User: How can a binder pair with an exposed strand, cover the hydrophobic side chains around it and still accommodate the charges at its edges? The target is an SH3 domain-containing protein from Chitinimonas, and the starting design is a 93-residue minibinder.

Target: MRLALFSKGIAAGLLGLAAISATALEFRSVAEHGAVFYDTPSAQAKRLFVASKGLPVEVLVDNKDWLRVRDQSGALAWVEKKTLSAKRTVVVAQSKAEVRSAADIKASLLFTAEKAVLFDLLETGKTGWVKVRHRDGAMGYIRIEEVWGI

Starting binder: MKKKKRLKIKILNLKKKDKNTFSSAEPVIEFGDEDESAEELLEDFENLEFEDEEDYEVEDEVIDTFIDNLGKALGIPEDKVEKMKKVLKKKFE

Predicted starting complex, target first:
């Protein structure tokens, strides 16, 4: 009766989550300062914004020389593929992120970063943590929920 | 009179307050509803005002690369690109 309906809902939910994870996680970053983002895939299209090196974006559509991307706010834009790099970065998504000496909540706090600070992504694969490096050389571990770009 | 919002720049620096805290994001320029000519864009840079009172420090190489690539993408003449660089460098000095 009610148990049968519950079982079907769980199975559908699990499949949906797996499919989303497998298809939605392609990130790139702006290769050089001054990348222009557009509302359609044309250099004559309306210009939306210009971004700095290292800004992470999620690739949604690959259309030859153009990519449709999403930024951390969920805004959509088109950008020339040649202006992006496969280099992975993350951006602080919370009002503050704590950077620690190890992938452990008990590890020493090395420094904090405010929202929108960019880091190179050095390591993944420690449950709930990523290793990052700031352009000034500062490095450490951040909780994955404090950043966007993974 | 309200010619604002064609450009919105959030310029990023590390603030020299505390080595234990990083504060700032990388620069992003947002365009308004209308396309701008190179001359209009230069005027917007000349009239640029920052929202915060804090000092911003941007390396000259960042400004040079940013404006060079913007100019290539928009087809801006080289003489105007050089003016834009000078204007922006002066704003951060």
């Amino acid at each position: 009766m009610r148990l049968a309906l519950f079982s079907k809902g769980i199975a559908a939910g699990l499949l949906g989550l797996a499919a989303i994870s497998a298809t939605a996680l392609e990130f790139r970053s702006v290769a050089e300062h001054g990348a222009v983002f557009y509302d359609t895939p044309s250099a004559q299209a309306k210009r939306l914004f210009v971004a700095s090196k290292g800004l992470p974006v999620e690739v949604l559509v690959d259309n030859k020389d153009w990519l449709r991307v999403r930024d951390q706010s969920g805004a959509l834009a088109w950008v020339e593929k040649k202006t992006l790099s496969a280099k992975r970065t993350v951006v602080v998504a919370q009002s503050k992120a704590e950077v620690r000496s190890a992938a452990d909540i008990k590890a020493s706090l090395l420094f904090t970063a405010e929202k929108a600070v960019l880091f190179d992504l050095l390591e993944t694969g420690k449950t709930g943590w990523v290793k990052v490096r700031h352009r000034d050389g500062a490095m450490g571990y951040i909780r994955i929920e404090e950043v966007w770009g993974i | 009179m309200k010619k604002k919002k064609r450009l919105k720049i959030k310029i990023l620096n590390l603030k020299k307050k505390d080595k234990n805290t990083f504060s700032s994001a990388e620069p992003v320029i947002e365009f308004g509803d209308e396309d701008e000519s190179a001359e209009e864009l230069l005027e917007d840079f000349e009239n640029l005002e920052f929202e915060d009172e804090e000092d911003y420090e941007v390396e000259d190489e960042v400004i040079d690369t940013f404006i060079d690539n913007l100019g290539k993408a928009l087809g801006i003449p080289e003489d105007k690109v050089e003016k834009m660089k000078k204007v922006l460098k002066k704003k951060f000095e």

Model: All structures and binding effects here are predictions; none of these binders has been made or tested. Initially, the binder's second strand forms backbone hydrogen bonds with target L48, V50 and S52, while its second helix lies across target H33, G34, V36 and V50. Each step is compared with the best design so far, called the reference.

User: What does E26M do in the second strand?

Model: It is predicted to impair binding and is not kept. Methionine stays against target L118 and reaches L55, but gives up glutamate's contact with target S52 and salt bridge to R135. Binder L14 and N69 also lose contacts. The new hydrophobic contact apparently cannot make up for these losses.

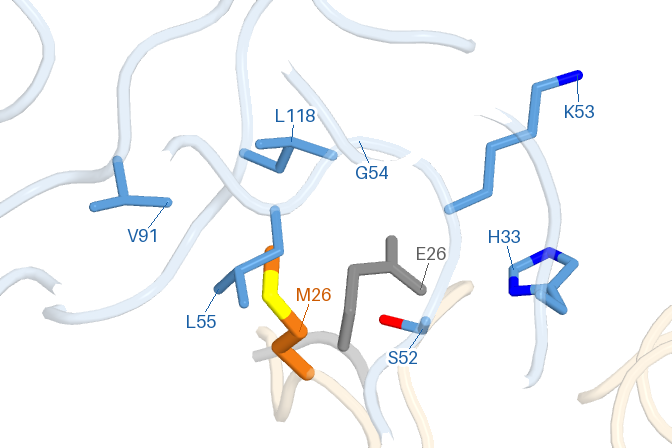
E26M near target S52, L55 and L118, with the old side chain gray, the new one orange and target residues blue. Throughout, dashed lines are the polar contacts of just the one model drawn; the text counts only contacts that most of the models share.

User: What about G32L, D33E and F66L together?

Model: Predicted affinity is about the same, so the reference stays. The two loop positions lose only a glancing contact with target K46. In the second helix, leucine merely grazes the target where phenylalanine covers its H33, G34 and V50. New contacts with target A51 and K46 from elsewhere in the binder may compensate.

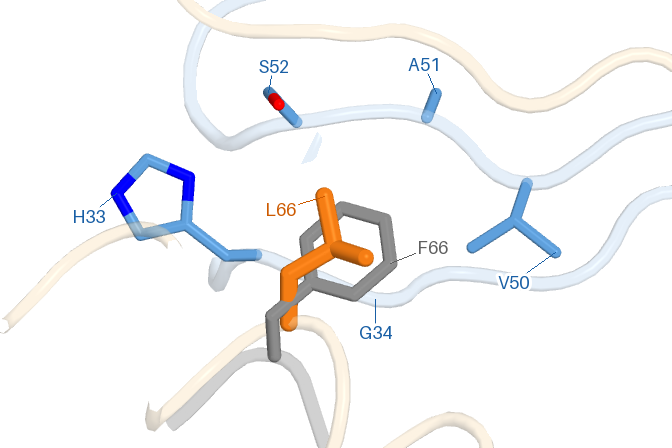
F66L beside target H33, G34 and V50.

User: And P27G, in the second strand?

Model: The modelled interaction gets stronger, and this design becomes the reference. Proline's contacts with target S52 disappear and the binder shifts, bringing its L7 against target R47, F49 and V50. The binder's first strand now supplies the backbone pairing with target V50 and S52. Glycine has no stable contact itself, so its flexibility may help by allowing this rearrangement.

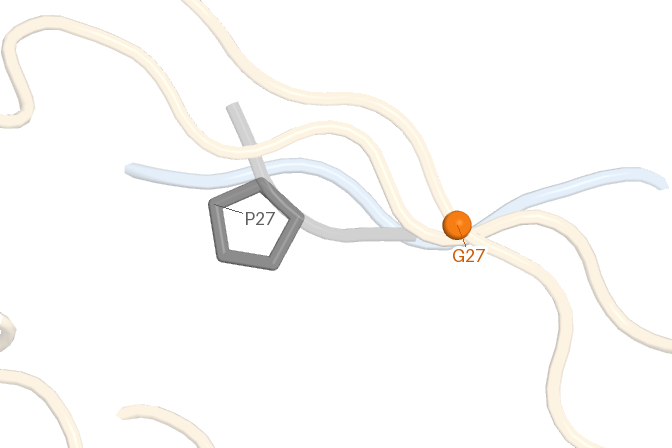
P27G, with the old binder superimposed on the new pose.

User: How does N69Y fare in the second helix?

Model: It is strongly disfavored by the calculation. Asparagine hydrogen-bonds to target E32 and the backbone of H33 while resting against G34. With tyrosine, no reliable complex emerges. A bulky ring probably cannot reproduce the small amide's close polar fit.

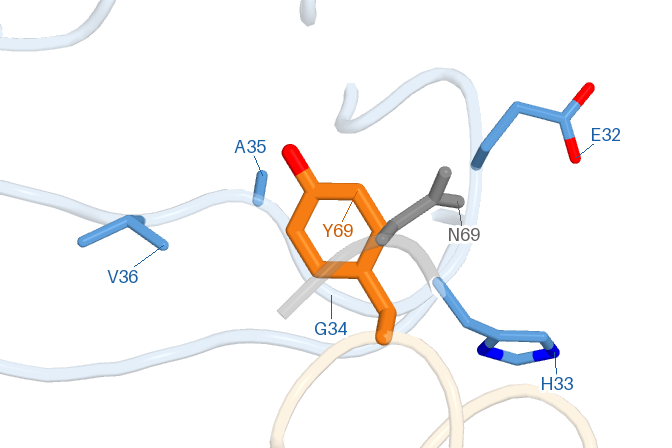
N69Y among target E32, H33 and G34.

User: Suppose N69R is combined with L7T and L12R in the first strand?

Model: Predicted affinity decreases sharply, and the binder cannot be placed with confidence. In the reference, binder L7 covers target R47 through V50, and binder L12 meets target L55 and L118. Making both leucines polar while replacing the asparagine plausibly disturbs three anchors, though the damage cannot be assigned to any one substitution.

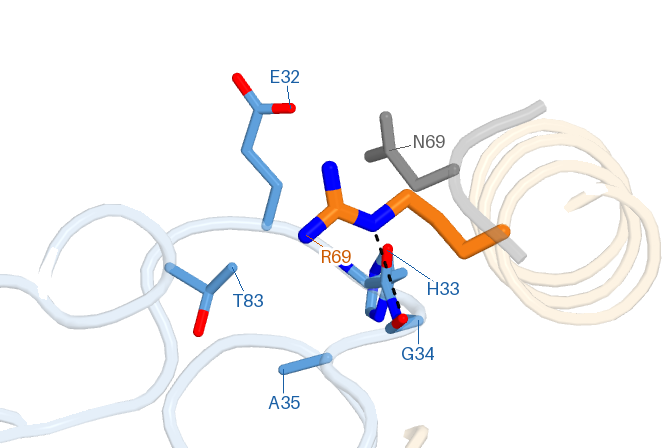
N69R near target E32, H33 and G34.

User: What happens with K10I and N13K, both in the first strand?

Model: This design is predicted to bind much more weakly. Isoleucine retains backbone pairing with target V50 and S52, but loses lysine's salt bridge to target D71 and contacts with F49 and A51. At binder position 13, asparagine's hydrogen bonds to target L118 and R135 give way to a faint contact with H134. The new lysine may be repelled by target R135, but this step does not separate the substitutions.

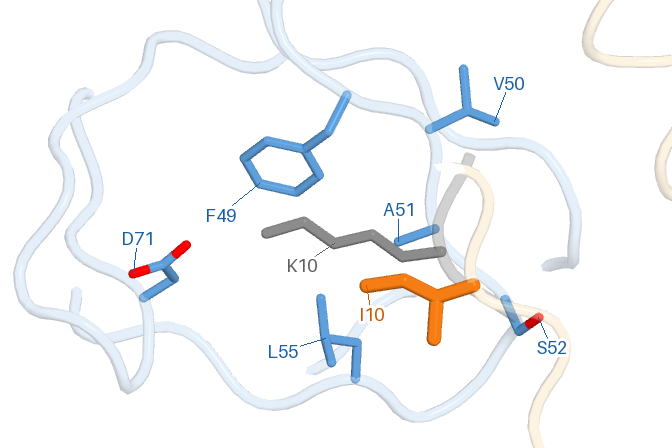
K10I with target F49, V50, A51, S52 and D71.

User: What does F22Y do in the second strand?

Model: The modelled interaction gets weaker. The ring keeps its contact with target H134 but trades R135 for V117 and D136, and binder I9 comes off target V50. The added hydroxyl may nudge the ring into a less useful position.

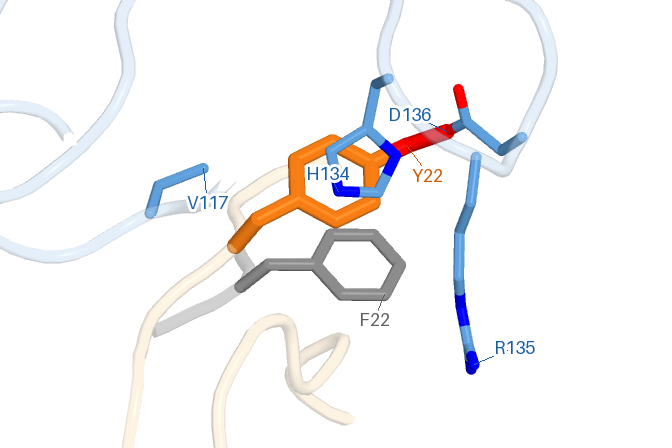
F22Y beside target V117, H134, R135 and D136.

User: And I9Y in the first strand, with A73S in the second helix?

Model: Together they are predicted to impair binding greatly. Tyrosine only brushes target V50, where isoleucine sits snugly. Serine stays against target V36 and adds a backbone hydrogen bond to R47, while binder N69 loses its bond to target E32. A poor fit for the larger ring is one possible cause, although serine may contribute.

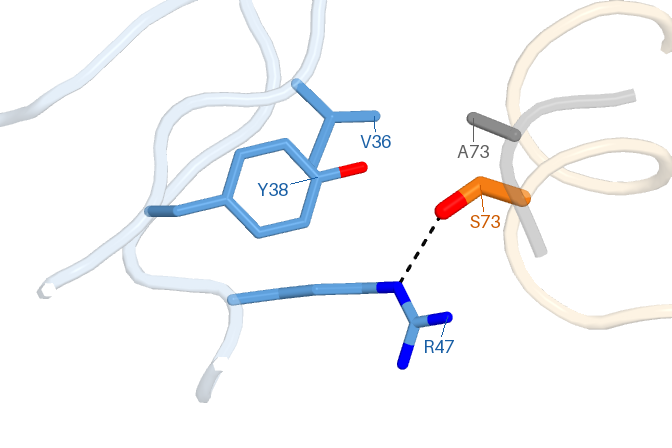
A73S near target V36, Y38 and R47.

User: Does I11L, in the first strand, make a difference?

Model: Predicted binding is essentially unchanged, and the reference still carries only P27G. Both residues just skim target S52, so exchanging these similar hydrophobic side chains seems to disturb little.

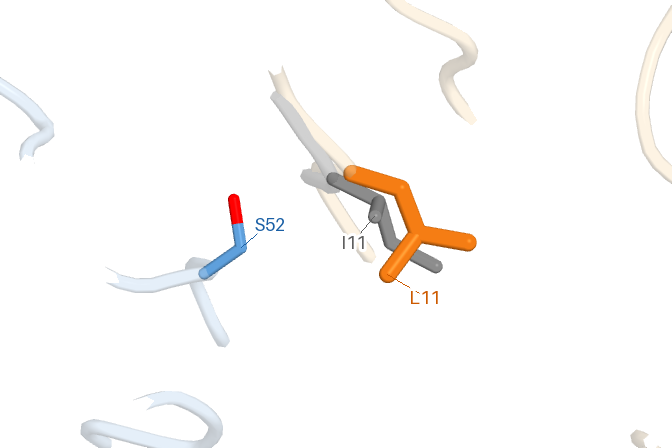
I11L next to target S52.

User: How about R6Y and K10D on that strand?

Model: The calculation strongly disfavors the pair. Binder position 6 hardly meets target R47 with either residue. Aspartate at position 10 loses the backbone pairing with target V50, the contacts with F49 and A51, and the salt bridge to D71. Placing a negative charge near that target aspartate may unsettle the strand, though R6Y cannot be ruled out.

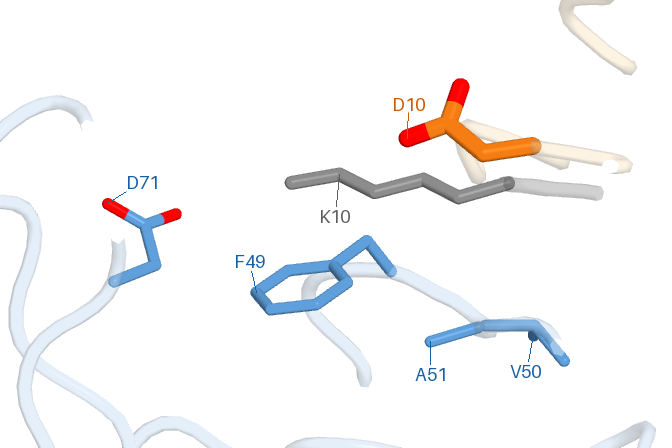
K10D with target F49, V50, A51 and D71.

User: What about K8L, between those positions?

Model: Predicted affinity decreases. Leucine, like lysine, lies against target F49 and keeps the backbone hydrogen bond to V50, so the contacts do not explain the loss.

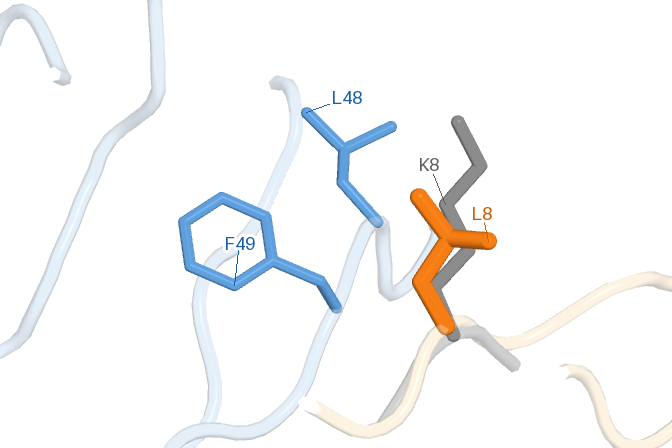
K8L beside target L48 and F49.

User: And L12I?

Model: It is predicted to bind more weakly. Isoleucine preserves the backbone hydrogen bond to target S52 and the packing with L55 and L118, although the distant bond between binder N69 and target E32 disappears. Branching closer to the backbone may fit less well, but the local contacts show no clear cause.

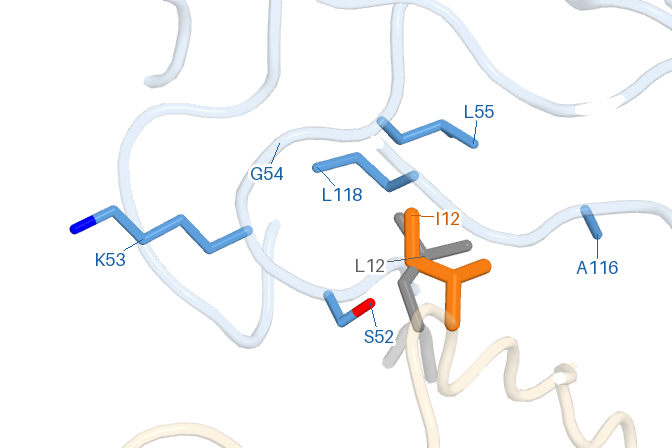
L12I near target S52, L55 and L118.

User: What follows from I11Q?

Model: The modelled interaction gets far weaker. Where isoleucine scarcely reaches the target, glutamine gains a backbone hydrogen bond to target S52 and contact with L118. However, the binder shifts, and its K8, I9 and L12 lose their packing against target F49, V50 and L55, respectively. The local gain seems to cost the rest of the strand its fit.

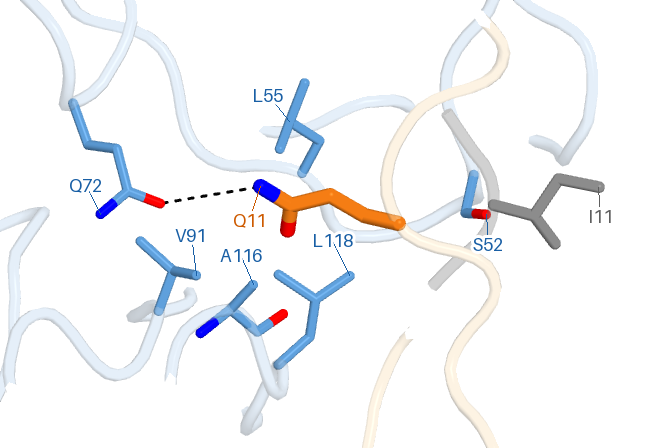
I11Q with target S52, L55 and L118.

User: What do N13D, F22Y and S37I do together?

Model: They are predicted to improve binding, and all three enter the reference. Aspartate keeps asparagine's packing against target L118 and R135, and adds a salt bridge to R135 and a hydrogen bond to H134. Binder Y22 touches target H134 but loses R135, while position 37, in the first helix, has no lasting target contact before or after. Since F22Y alone is disfavored, charge pairing by D13 is a plausible explanation, but no variant isolates it.

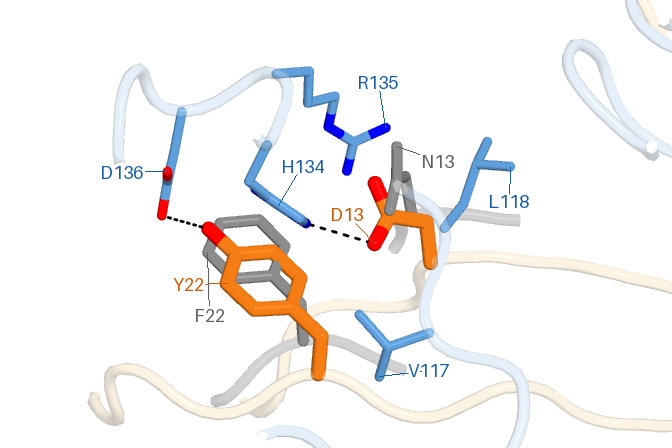
N13D and F22Y around target L118, H134 and R135.

User: On that reference, what about K10I with D44A?

Model: This design is predicted to bind more tightly, and both substitutions are kept. Isoleucine gives up the salt bridge to target D71 but preserves contact with F49 and A51 and backbone pairing with V50 and S52. A hydrophobic residue that favors strands may suit this spot. Binder position 44 makes no steady target contact either way, though alanine could stabilize the first helix. Either substitution could be responsible, and the earlier loss with K10I may reflect its partner N13K or the different background.

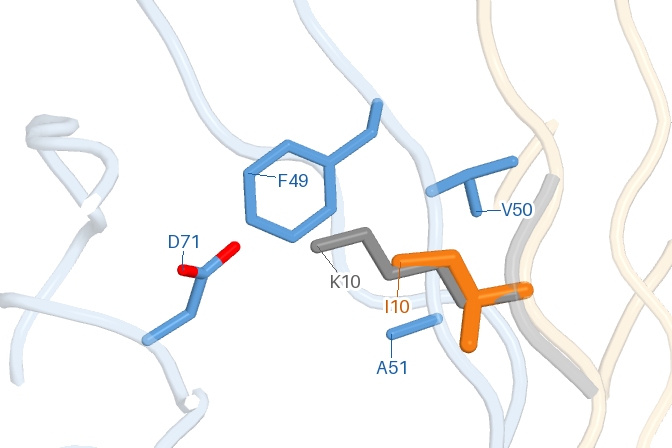
K10I beside target F49, V50, A51 and D71.

User: Which design comes out best overall?

Model: The one carrying K10I, N13D, F22Y, P27G, S37I and D44A. It is predicted to bind far more tightly than the starting design, with a confidently modelled interface.

Final binder: MKKKKRLKIIILDLKKKDKNTYSSAEGVIEFGDEDEIAEELLEAFENLEFEDEEDYEVEDEVIDTFIDNLGKALGIPEDKVEKMKKVLKKKFE

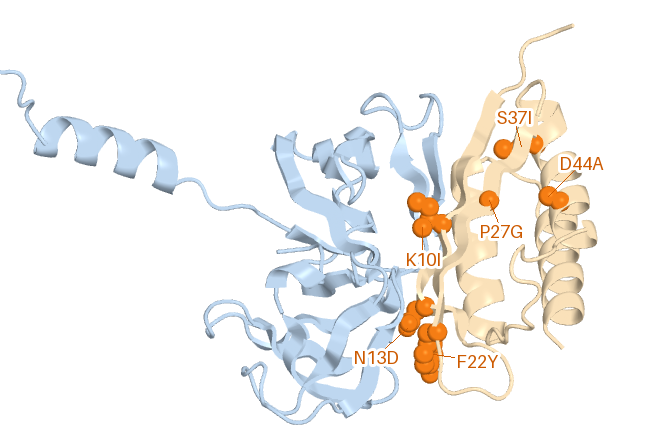
The final complex, with the target pale blue, the binder pale orange and side chains that differ from the start as orange spheres.

User: So what does this target want from a binder?

Model: The predictions favor a strand whose backbone pairs with target L48, V50 and S52. Hydrophobic side chains at binder positions 7, 9 and 10 cover target F49, V50 and A51, and leucine at 12 meets target L55 and L118. Lysine is preferred to leucine at binder position 8, and glycine to proline at 27, where it appears to permit this pose.

At the edges, the favored design matches charges, pairing binder D13 with target R135 and binder K16 with target E114. Its second helix places F66 and L70 over target V50, and the small amide of N69 against target E32 and H33.

The calculations disfavor designs with bulky residues at binder positions 9 or 69, polar replacements at 7, 11 or 12, or like charges facing target D71 or R135, although several of these lessons rest on combined substitutions. They also argue against gaining a local contact at the expense of packing along the paired strand.